# Shaping a minibinder for a methyltransferase DNA-binding domain

The starting design is an 81-residue minibinder that rests mainly through its second helix on the target, a Nocardioides protein containing a methylated-DNA-[protein]-cysteine S-methyltransferase DNA-binding domain.

Target sequence: MPTDTVPNLARQAEQILVAIARESVDPITYGELAERLTPEGQRAVPARQIGKVIVEMRDRRGTWSWTPFLTAWVVNADTGEPGEGYFVNGVGDAAAVRAKTHERLVGGIYEA

Starting design: SEELEKFIKEMTRKVKADVKKNMAKGRVKGLSKDEALMKYAINYIRLDRGPSKEIVKKLEEAAESSKTFDEFLEKARKILQ

The predicted pose of the binder on its target:
């Protein structure tokens, strides 16, 4: 496993989220993403680091022009909504974005 | 073209509704109405068409150089044609 934390985790997060987005319109929580980024038997990635990982994925490490829409799949457990950075970046309703992105991935319009 | 204008009309309707909703909820602090409209429009285009990173960059540059949403739309038409 790479030892650089944020840049390498961002790449991994992108792959996790595109796989989820291809399979389902249902989001995961920040905690579940942290678990998926954590190898078995290791300490969970802290929640505050997940926010940094999502920003890095969205802003610096995205493979595709549509990578930012994968952030619609990561929500706060309390609200069921993405974090505030999602809305400031001008992305529409999260459920609608997940539905459309899922449709585009399944239909082959978004190549992954 | 006729298809591009249909797209622009529907995008404009949706983006205006989304910005109004999110501004009412306090979710777009730090952005003027025109800035929010332009950001939301770029993401609508990204979502609908999946353009290359180069095209997204041109749209972002068009937004940075535009004072109003209408000015942005004029530039976006050229980029998307």
């Amino acid at each position: 496993m790479p030892t650089d934390t944020v840049p390498n985790l961002a790449r991994q997060a992108e792959q996790i989220l595109v796989a989820i987005a291809r399979e389902s319109v249902d989001p995961i929580t920040y905690g579940e993403l942290a678990e998926r980024l954590t190898p078995e038997g290791q300490r969970a990635v802290p929640a505050r680091q997940i926010g940094k990982v999502i920003v890095e994925m969205r802003d610096r490490r995205g493979t595709w022009s549509w990578t930012p829409f994968l952030t619609a799949w990561v929500v706060n457990a309390d609200t069921g909504e993405p974090g505030e950075g999602y809305f400031v970046n001008g992305v529409g309703d999260a459920a609608a974005v997940r539905a459309k992105t899922h449709e585009r991935l399944v239909g082959g319009i978004y190549e992954a | 073209s006729e298809e591009l204008e249909k797209f622009i009309k529907e995008m404009t309707r949706k983006v205006k509704a989304d910005v109004k909703k999110n501004m009412a909820k306090g979710r777009v602090k730090g952005l003027s109405k025109d800035e929010a409209l332009m950001k939301y429009a770029i993401n609508y285009i990204r979502l609908d068409r999946g353009p290359s990173k180069e095209i997204v960059k041109k749209l972002e540059e068009a937004a940075e150089s535009s004072k109003t949403f209408d000015e942005f739309l004029e530039k976006a038409r050229k980029i998307l044609q």

On that helix, binder Asn43, Arg46 and Leu47 gather around target Phe69, while binder Asp48 forms a salt bridge with target Arg104. All structures and binding outcomes here are computed, and none has been measured.

## Variant 1

Problem: Might Asn43Asp with Gly50Glu be expected to bind the target more poorly?

Solution: Yes, poorer binding is expected. Binder Asn43 hydrogen-bonds to the backbone of target Asn89 and Gly90, and aspartate lacks its donor group. The variant has no reliable pose, however, so neither substitution can be singled out.

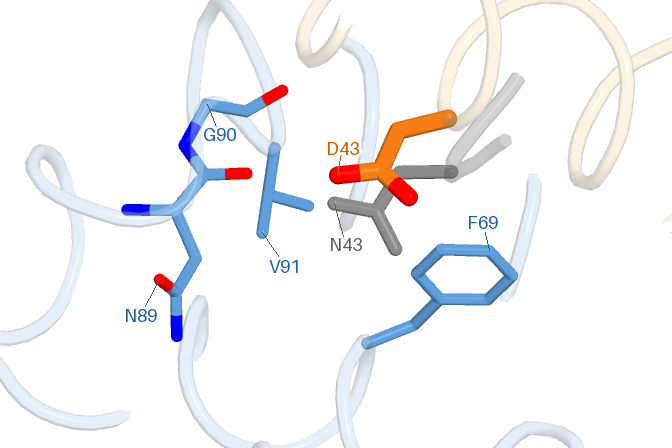
Asn43Asp near target Phe69, Asn89, Gly90 and Val91, with the old side chain gray, the new one orange and target residues blue. Dashes in these pictures mark polar contacts in a single prediction; the text follows the consensus of the predictions, so the two can differ.

## Variant 2

Problem: How should Tyr40Trp with Leu47Tyr affect complex formation?

Solution: It is predicted to be about unchanged. In a shifted pose, binder Tyr47 gains a hydrogen bond to the backbone of target Val91, but position 40 loses target Phe87 and Gly90. Gains and losses may cancel, and the starting design remains the current lead.

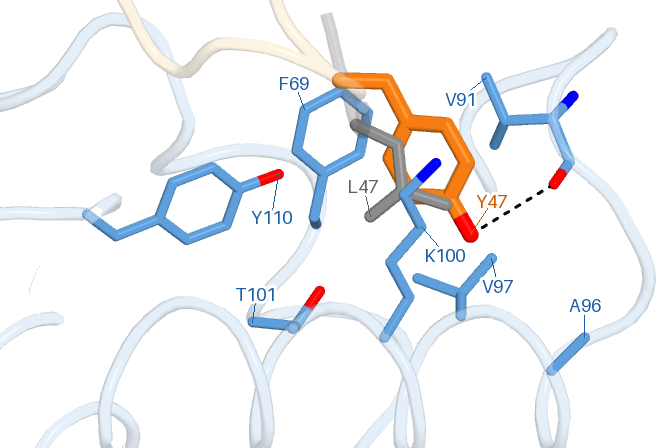
Leu47Tyr among target Phe69, Val91, Val97 and Lys100.

## Variant 3

Problem: Verdict on Lys39Tyr with Leu47Ile?

Solution: Detrimental, by prediction. Binder Leu47 lies against target Phe69, Val97 and Lys100, whereas binder Lys39 only grazes the surface. Isoleucine branches closer to the backbone and may fit less well, but no dependable pose shows the cause.

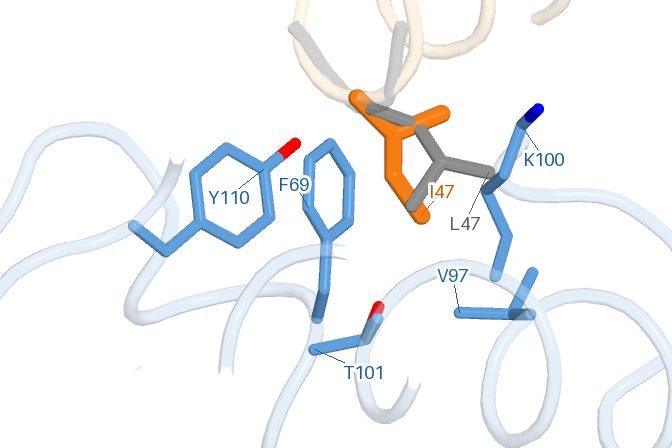
Leu47Ile beside target Phe69, Val97 and Lys100.

## Variant 4

Problem: Might Asp48Arg be expected to weaken binding?

Solution: Yes, weaker binding is expected. The variant cannot be placed with confidence. Binder Asp48 pairs with target Arg104, so reversing its charge probably turns attraction into repulsion.

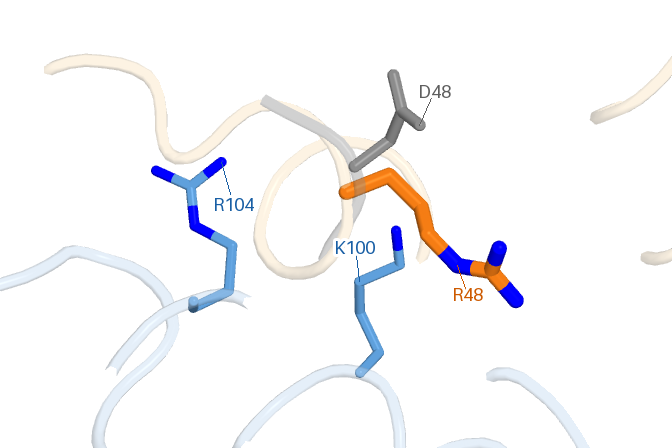
Asp48Arg near target Lys100 and Arg104.

## Variant 5

Problem: What is predicted for complex formation with Tyr40Phe and Arg46Ile?

Solution: It is predicted to be favored, making this the current lead. Binder Ile46 keeps arginine's contact with target Phe69 and adds target Ser65 and Trp66, suggesting that a compact hydrophobe suits this aromatic patch. Binder Phe40 gives up the hydrogen bond to target Phe87, while binder Asn43 and Glu60 engage target Arg61. Either substitution may contribute.

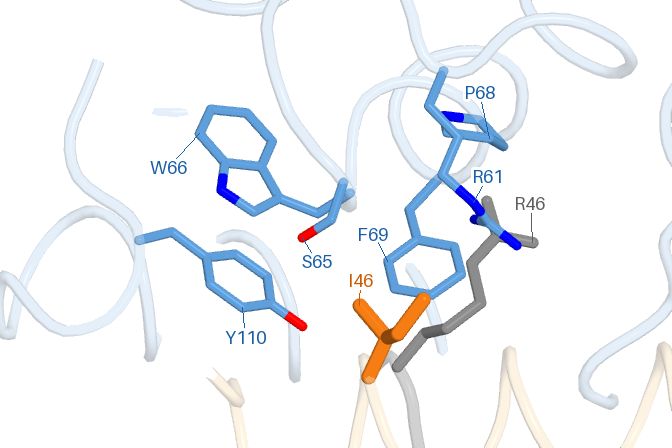
Arg46Ile beside target Ser65, Trp66 and Phe69.

## Variant 6

Problem: Verdict on Ile46Phe with Asp48Trp?

Solution: Predicted to be strongly detrimental. The pose moves, and the two positions lose their backbone hydrogen bonds to target Tyr110 and Arg104. The links to target Arg61 also break. The two rings may be too bulky together.

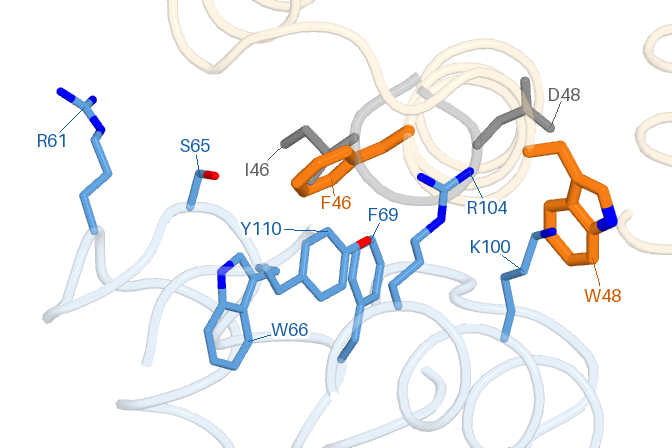
Ile46Phe and Asp48Trp with target Trp66, Phe69, Arg104 and Tyr110.

## Variant 7

Problem: Might the Asn43Met variant bind more poorly?

Solution: Yes, that is the prediction. Methionine nestles against target Pro68, Phe69 and Val91 but forfeits asparagine's hydrogen bonds to target Arg61 and Asn89. Those polar contacts appear to be worth more than the extra packing.

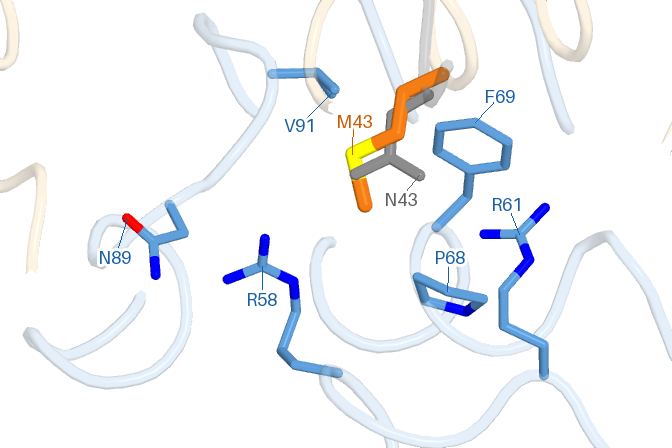
Asn43Met among target Arg61, Pro68, Phe69 and Asn89.

## Variant 8

Problem: How should Gly26Ser with Phe40His affect complex formation?

Solution: Little change is predicted, and the current lead stays. Binder position 26 has no lasting target contact either way. Binder His40 trades packing against target Gly90 for a hydrogen bond to the backbone of target Val88, apparently an even exchange.

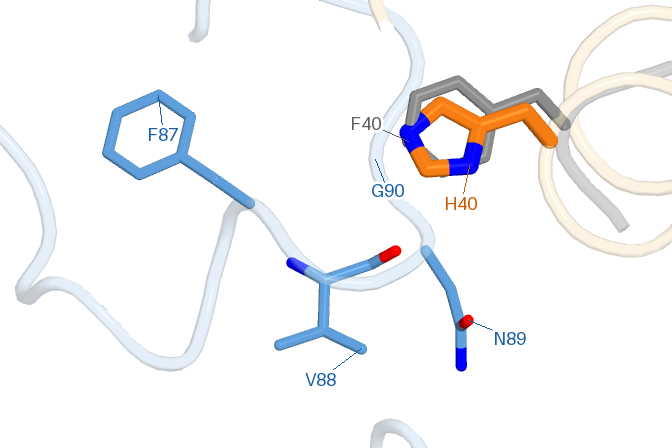
Phe40His beside target Val88, Asn89 and Gly90.

## Variant 9

Problem: Verdict on Tyr44Leu with Ile46Leu?

Solution: Detrimental, as modelled. Binder position 44 only brushes target Val91 before and after. Binder Leu46 keeps target Phe69 but loses target Ser65, Trp66 and Tyr110, which suggests that shape matters here as well as hydrophobicity.

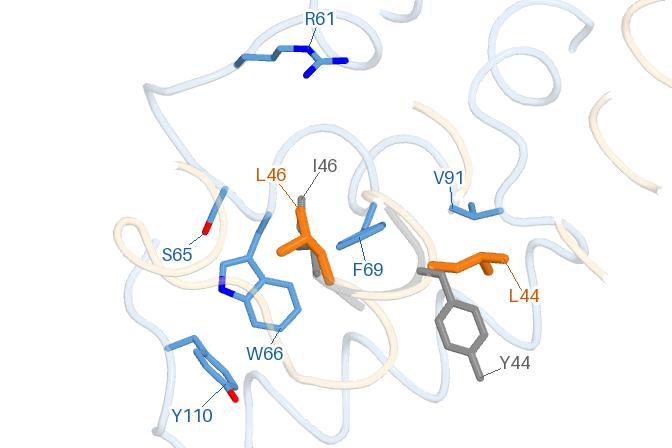
Ile46Leu and Tyr44Leu with target Ser65, Trp66, Phe69 and Val91.

## Variant 10

Problem: Might Lys6Glu with Lys25Arg be expected to bind more poorly?

Solution: No; it is predicted to bind better and becomes the current lead. Both positions lie on the binder's first helix without steadily touching the target, so direct contacts do not explain the gain. The effect may be indirect: binder loop residues Arg27 and Lys29 now hydrogen-bond through their backbones to target Asn89, and the lysine also meets target Val88.

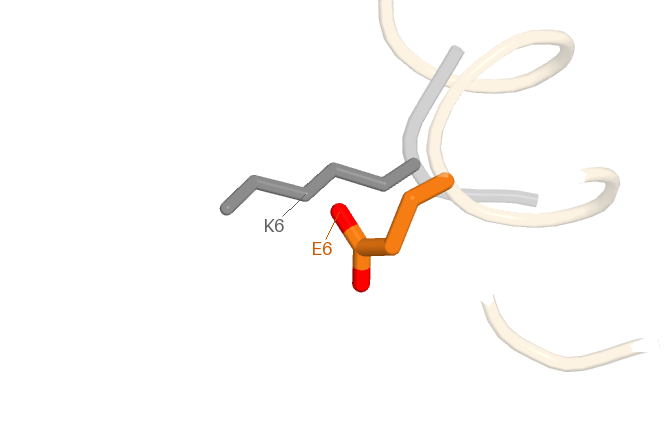
Lys6Glu, with no target residue near enough to draw.

## Variant 11

Problem: What should Leu47Pro do to complex formation?

Solution: It is predicted to favor it, and the substitution is kept. Proline preserves leucine's contacts with target Phe69, Lys100 and Arg104. Binder Ile46 and Asp48 lose backbone hydrogen bonds to the target, while the third helix gains contacts with target Arg61 and Gly62. Proline often disrupts helices, but near this helix's end it may set a useful backbone shape.

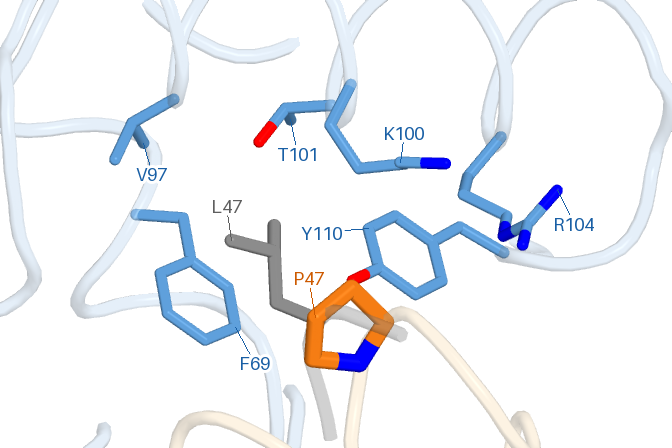
Leu47Pro beside target Phe69, Lys100 and Arg104.

## Variant 12

Problem: Verdict on Arg27Tyr with Met38Arg?

Solution: Predicted to be detrimental. Binder Tyr27 retains the contacts with target Phe87 and Asn89 and adds target Val88, while binder position 38 stays out of the interface. The contacts leave this decline unexplained.

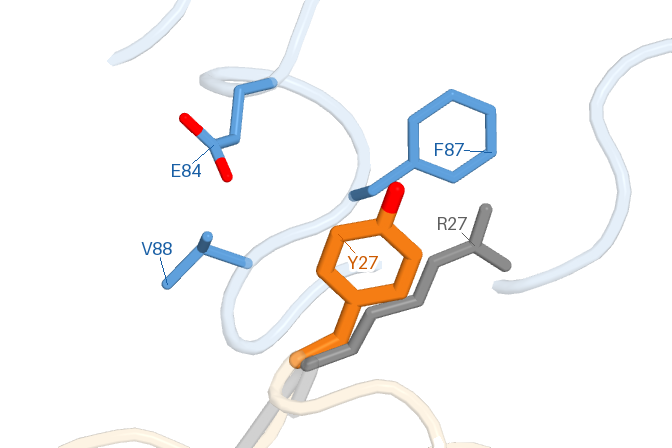
Arg27Tyr near target Glu84, Phe87 and Val88.

## Variant 13

Problem: Might Asp48Glu with Gly50Val be expected to weaken binding?

Solution: No; better binding is expected, and both join the current lead. Binder Asp48 by now only skims target Arg104, whereas the longer glutamate forms a salt bridge with target Lys100. Binder Val50 supplies a hydrophobic side chain where glycine has none, resting on target Ile109 and Tyr110. Both plausibly help.

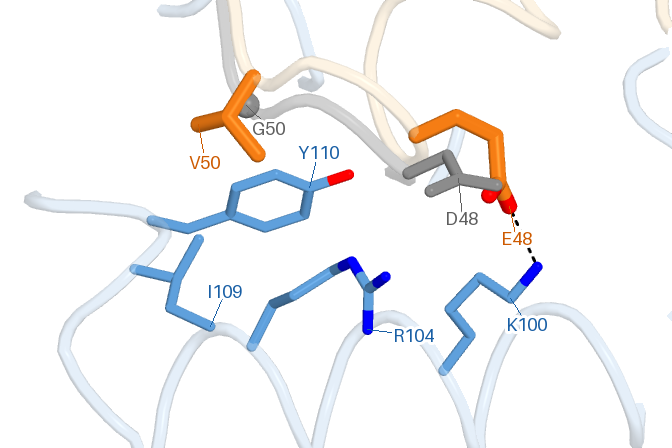
Gly50Val and Asp48Glu with target Lys100, Arg104, Ile109 and Tyr110.

## Variant 14

Problem: How should Arg27Glu affect complex formation?

Solution: It is predicted to be strongly disfavored. Glutamate still touches target Phe87, but the pose shifts and the backbone bond to target Asn89 disappears. Binder Lys29 also loses target Glu84, Val88 and Asn89. A negative charge near target Glu84 may dislodge the loop.

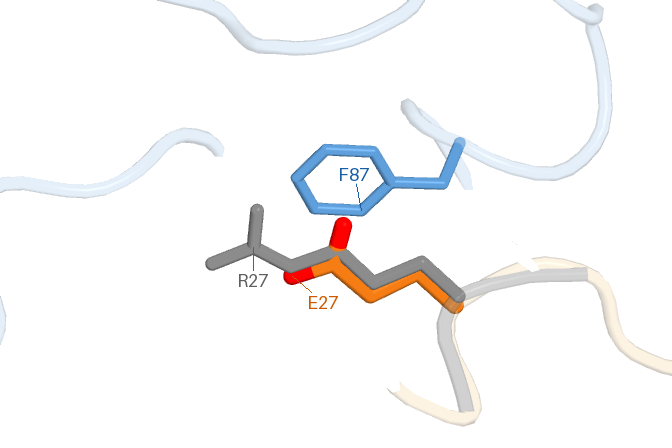
Arg27Glu beside target Phe87, with the old binder laid onto the new pose.

## Variant 15

Problem: Verdict on Phe40Arg with Ile46Thr?

Solution: Strongly detrimental, by prediction. In the current lead, binder Phe40 leans on target Asn89, and binder Ile46 on target Ser65, Trp66 and Phe69. Making both more polar may undermine that packing, though no trustworthy pose confirms it.

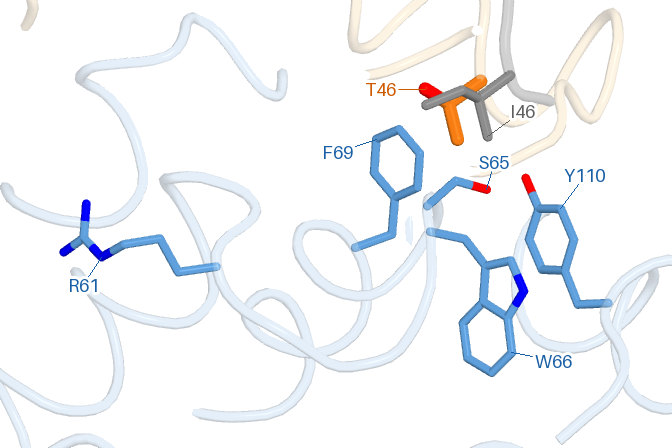
Ile46Thr near target Ser65, Trp66 and Phe69.

## Variant 16

Problem: Might Arg27Pro with Leu31Met bind more poorly?

Solution: Yes, far poorer binding is expected. The binder shifts, and its positions 27, 29 and 31 all lose target Asn89. Proline restricts the backbone and has no amide hydrogen to donate, which may upset this loop, though methionine could share the blame.

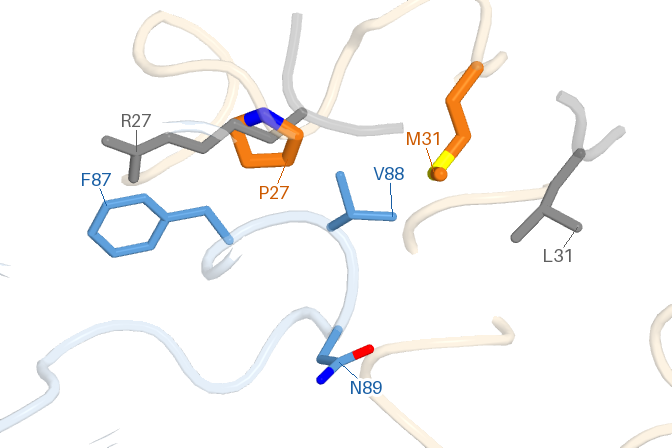
Arg27Pro and Leu31Met with target Phe87, Val88 and Asn89.

## Variant 17

Problem: What should Asn43Ser with Glu48His do to complex formation?

Solution: They are predicted to disfavor it greatly. In an altered pose, binder Ser43 hydrogen-bonds to the backbone of target Asn89 and Gly90 but loses target Arg61 and Val91. Binder His48 loses the salt bridge to target Lys100. Shorter reach and lost charge may both count.

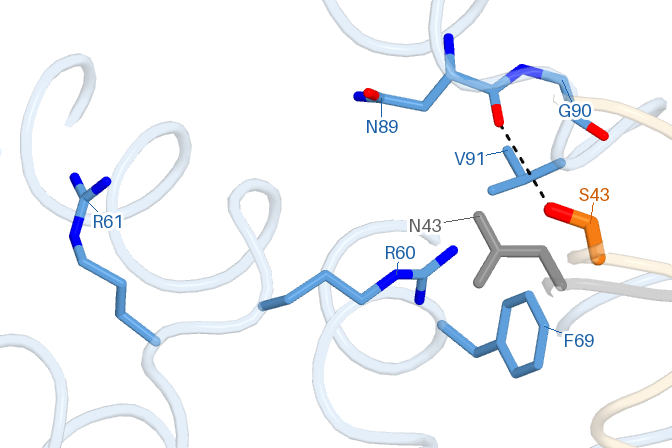
Asn43Ser among target Arg61, Phe69, Asn89 and Gly90.

## Variant 18

Problem: Verdict on Leu31Asn with Lys53Tyr?

Solution: Predicted to be strongly detrimental. Binder Asn31 scarcely reaches target Asn89, where leucine packs, and the loop's hydrogen bonds to that residue vanish. Binder Tyr53 keeps the hydrogen bond to target Gly62 but loses the one to target Thr63. Either site could be responsible.

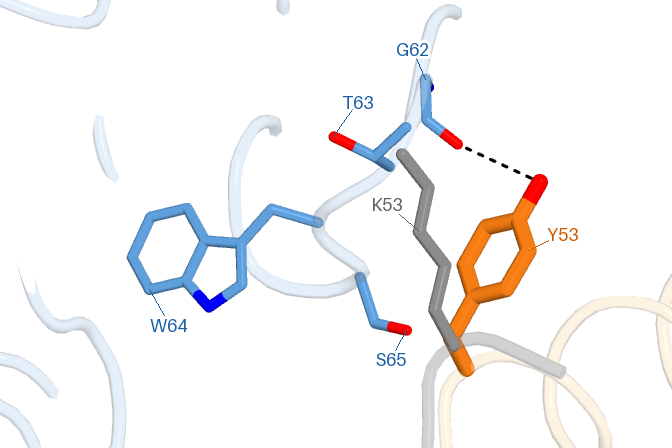
Lys53Tyr beside target Gly62, Thr63, Trp64 and Ser65.

## Variant 19

Problem: Might Asn43Tyr with Glu48Asp be expected to weaken binding?

Solution: Yes, much weaker binding is expected. Binder Asp48 bridges to both target Lys100 and Arg104, but binder Tyr43 exchanges the hydrogen bond to target Arg61 for wider packing. The binder loop loses contacts with target Val88 and Asn89, perhaps because of the bulky ring.

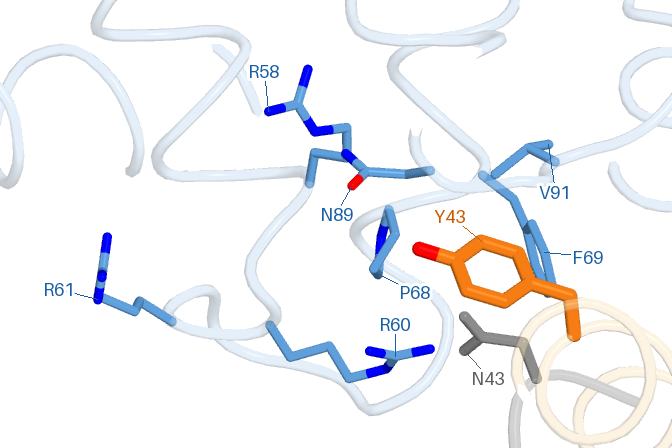
Asn43Tyr among target Arg60, Arg61, Pro68 and Phe69.

## What this target wants

The best design is variant 13, predicted to bind far better than the start. It carries Lys6Glu, Lys25Arg, Tyr40Phe, Arg46Ile, Leu47Pro, Asp48Glu and Gly50Val.

Final design: SEELEEFIKEMTRKVKADVKKNMARGRVKGLSKDEALMKFAINYIIPERVPSKEIVKKLEEAAESSKTFDEFLEKARKILQ

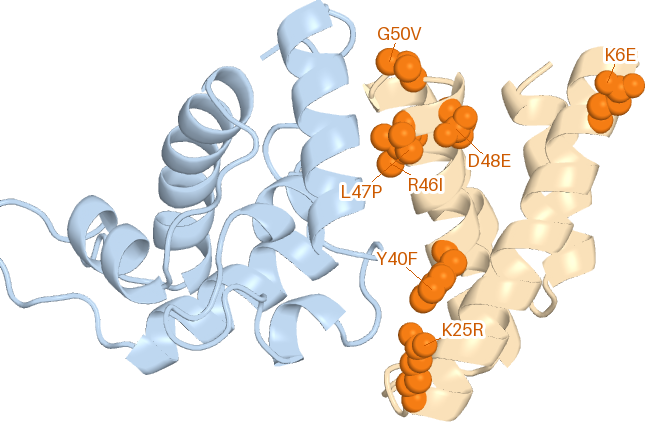
The final complex, with the target pale blue, the binder pale orange and side chains that differ from the start as orange spheres.

The predictions favor a compact center around target Phe69, made of a small polar amide at binder position 43, isoleucine at 46 and proline at 47. Beside it, they favor an acid at 48 facing target Lys100 and Arg104, together with a small hydrophobe at 50 against target Ile109 and Tyr110. Binder position 40 accepts phenylalanine or histidine.

They also favor a binder loop, with basic Arg27 and Lys29 and hydrophobic Leu31, held against the target stretch from Glu84 to Asn89. Several of the largest predicted losses coincide with that loop letting go.

Single substitutions argue against an acid at binder position 27, methionine at 43 and arginine at 48. Paired substitutions suggest, less certainly, avoiding proline at 27, polar replacements at 31 and 46, and large rings at 43, 46 and 48.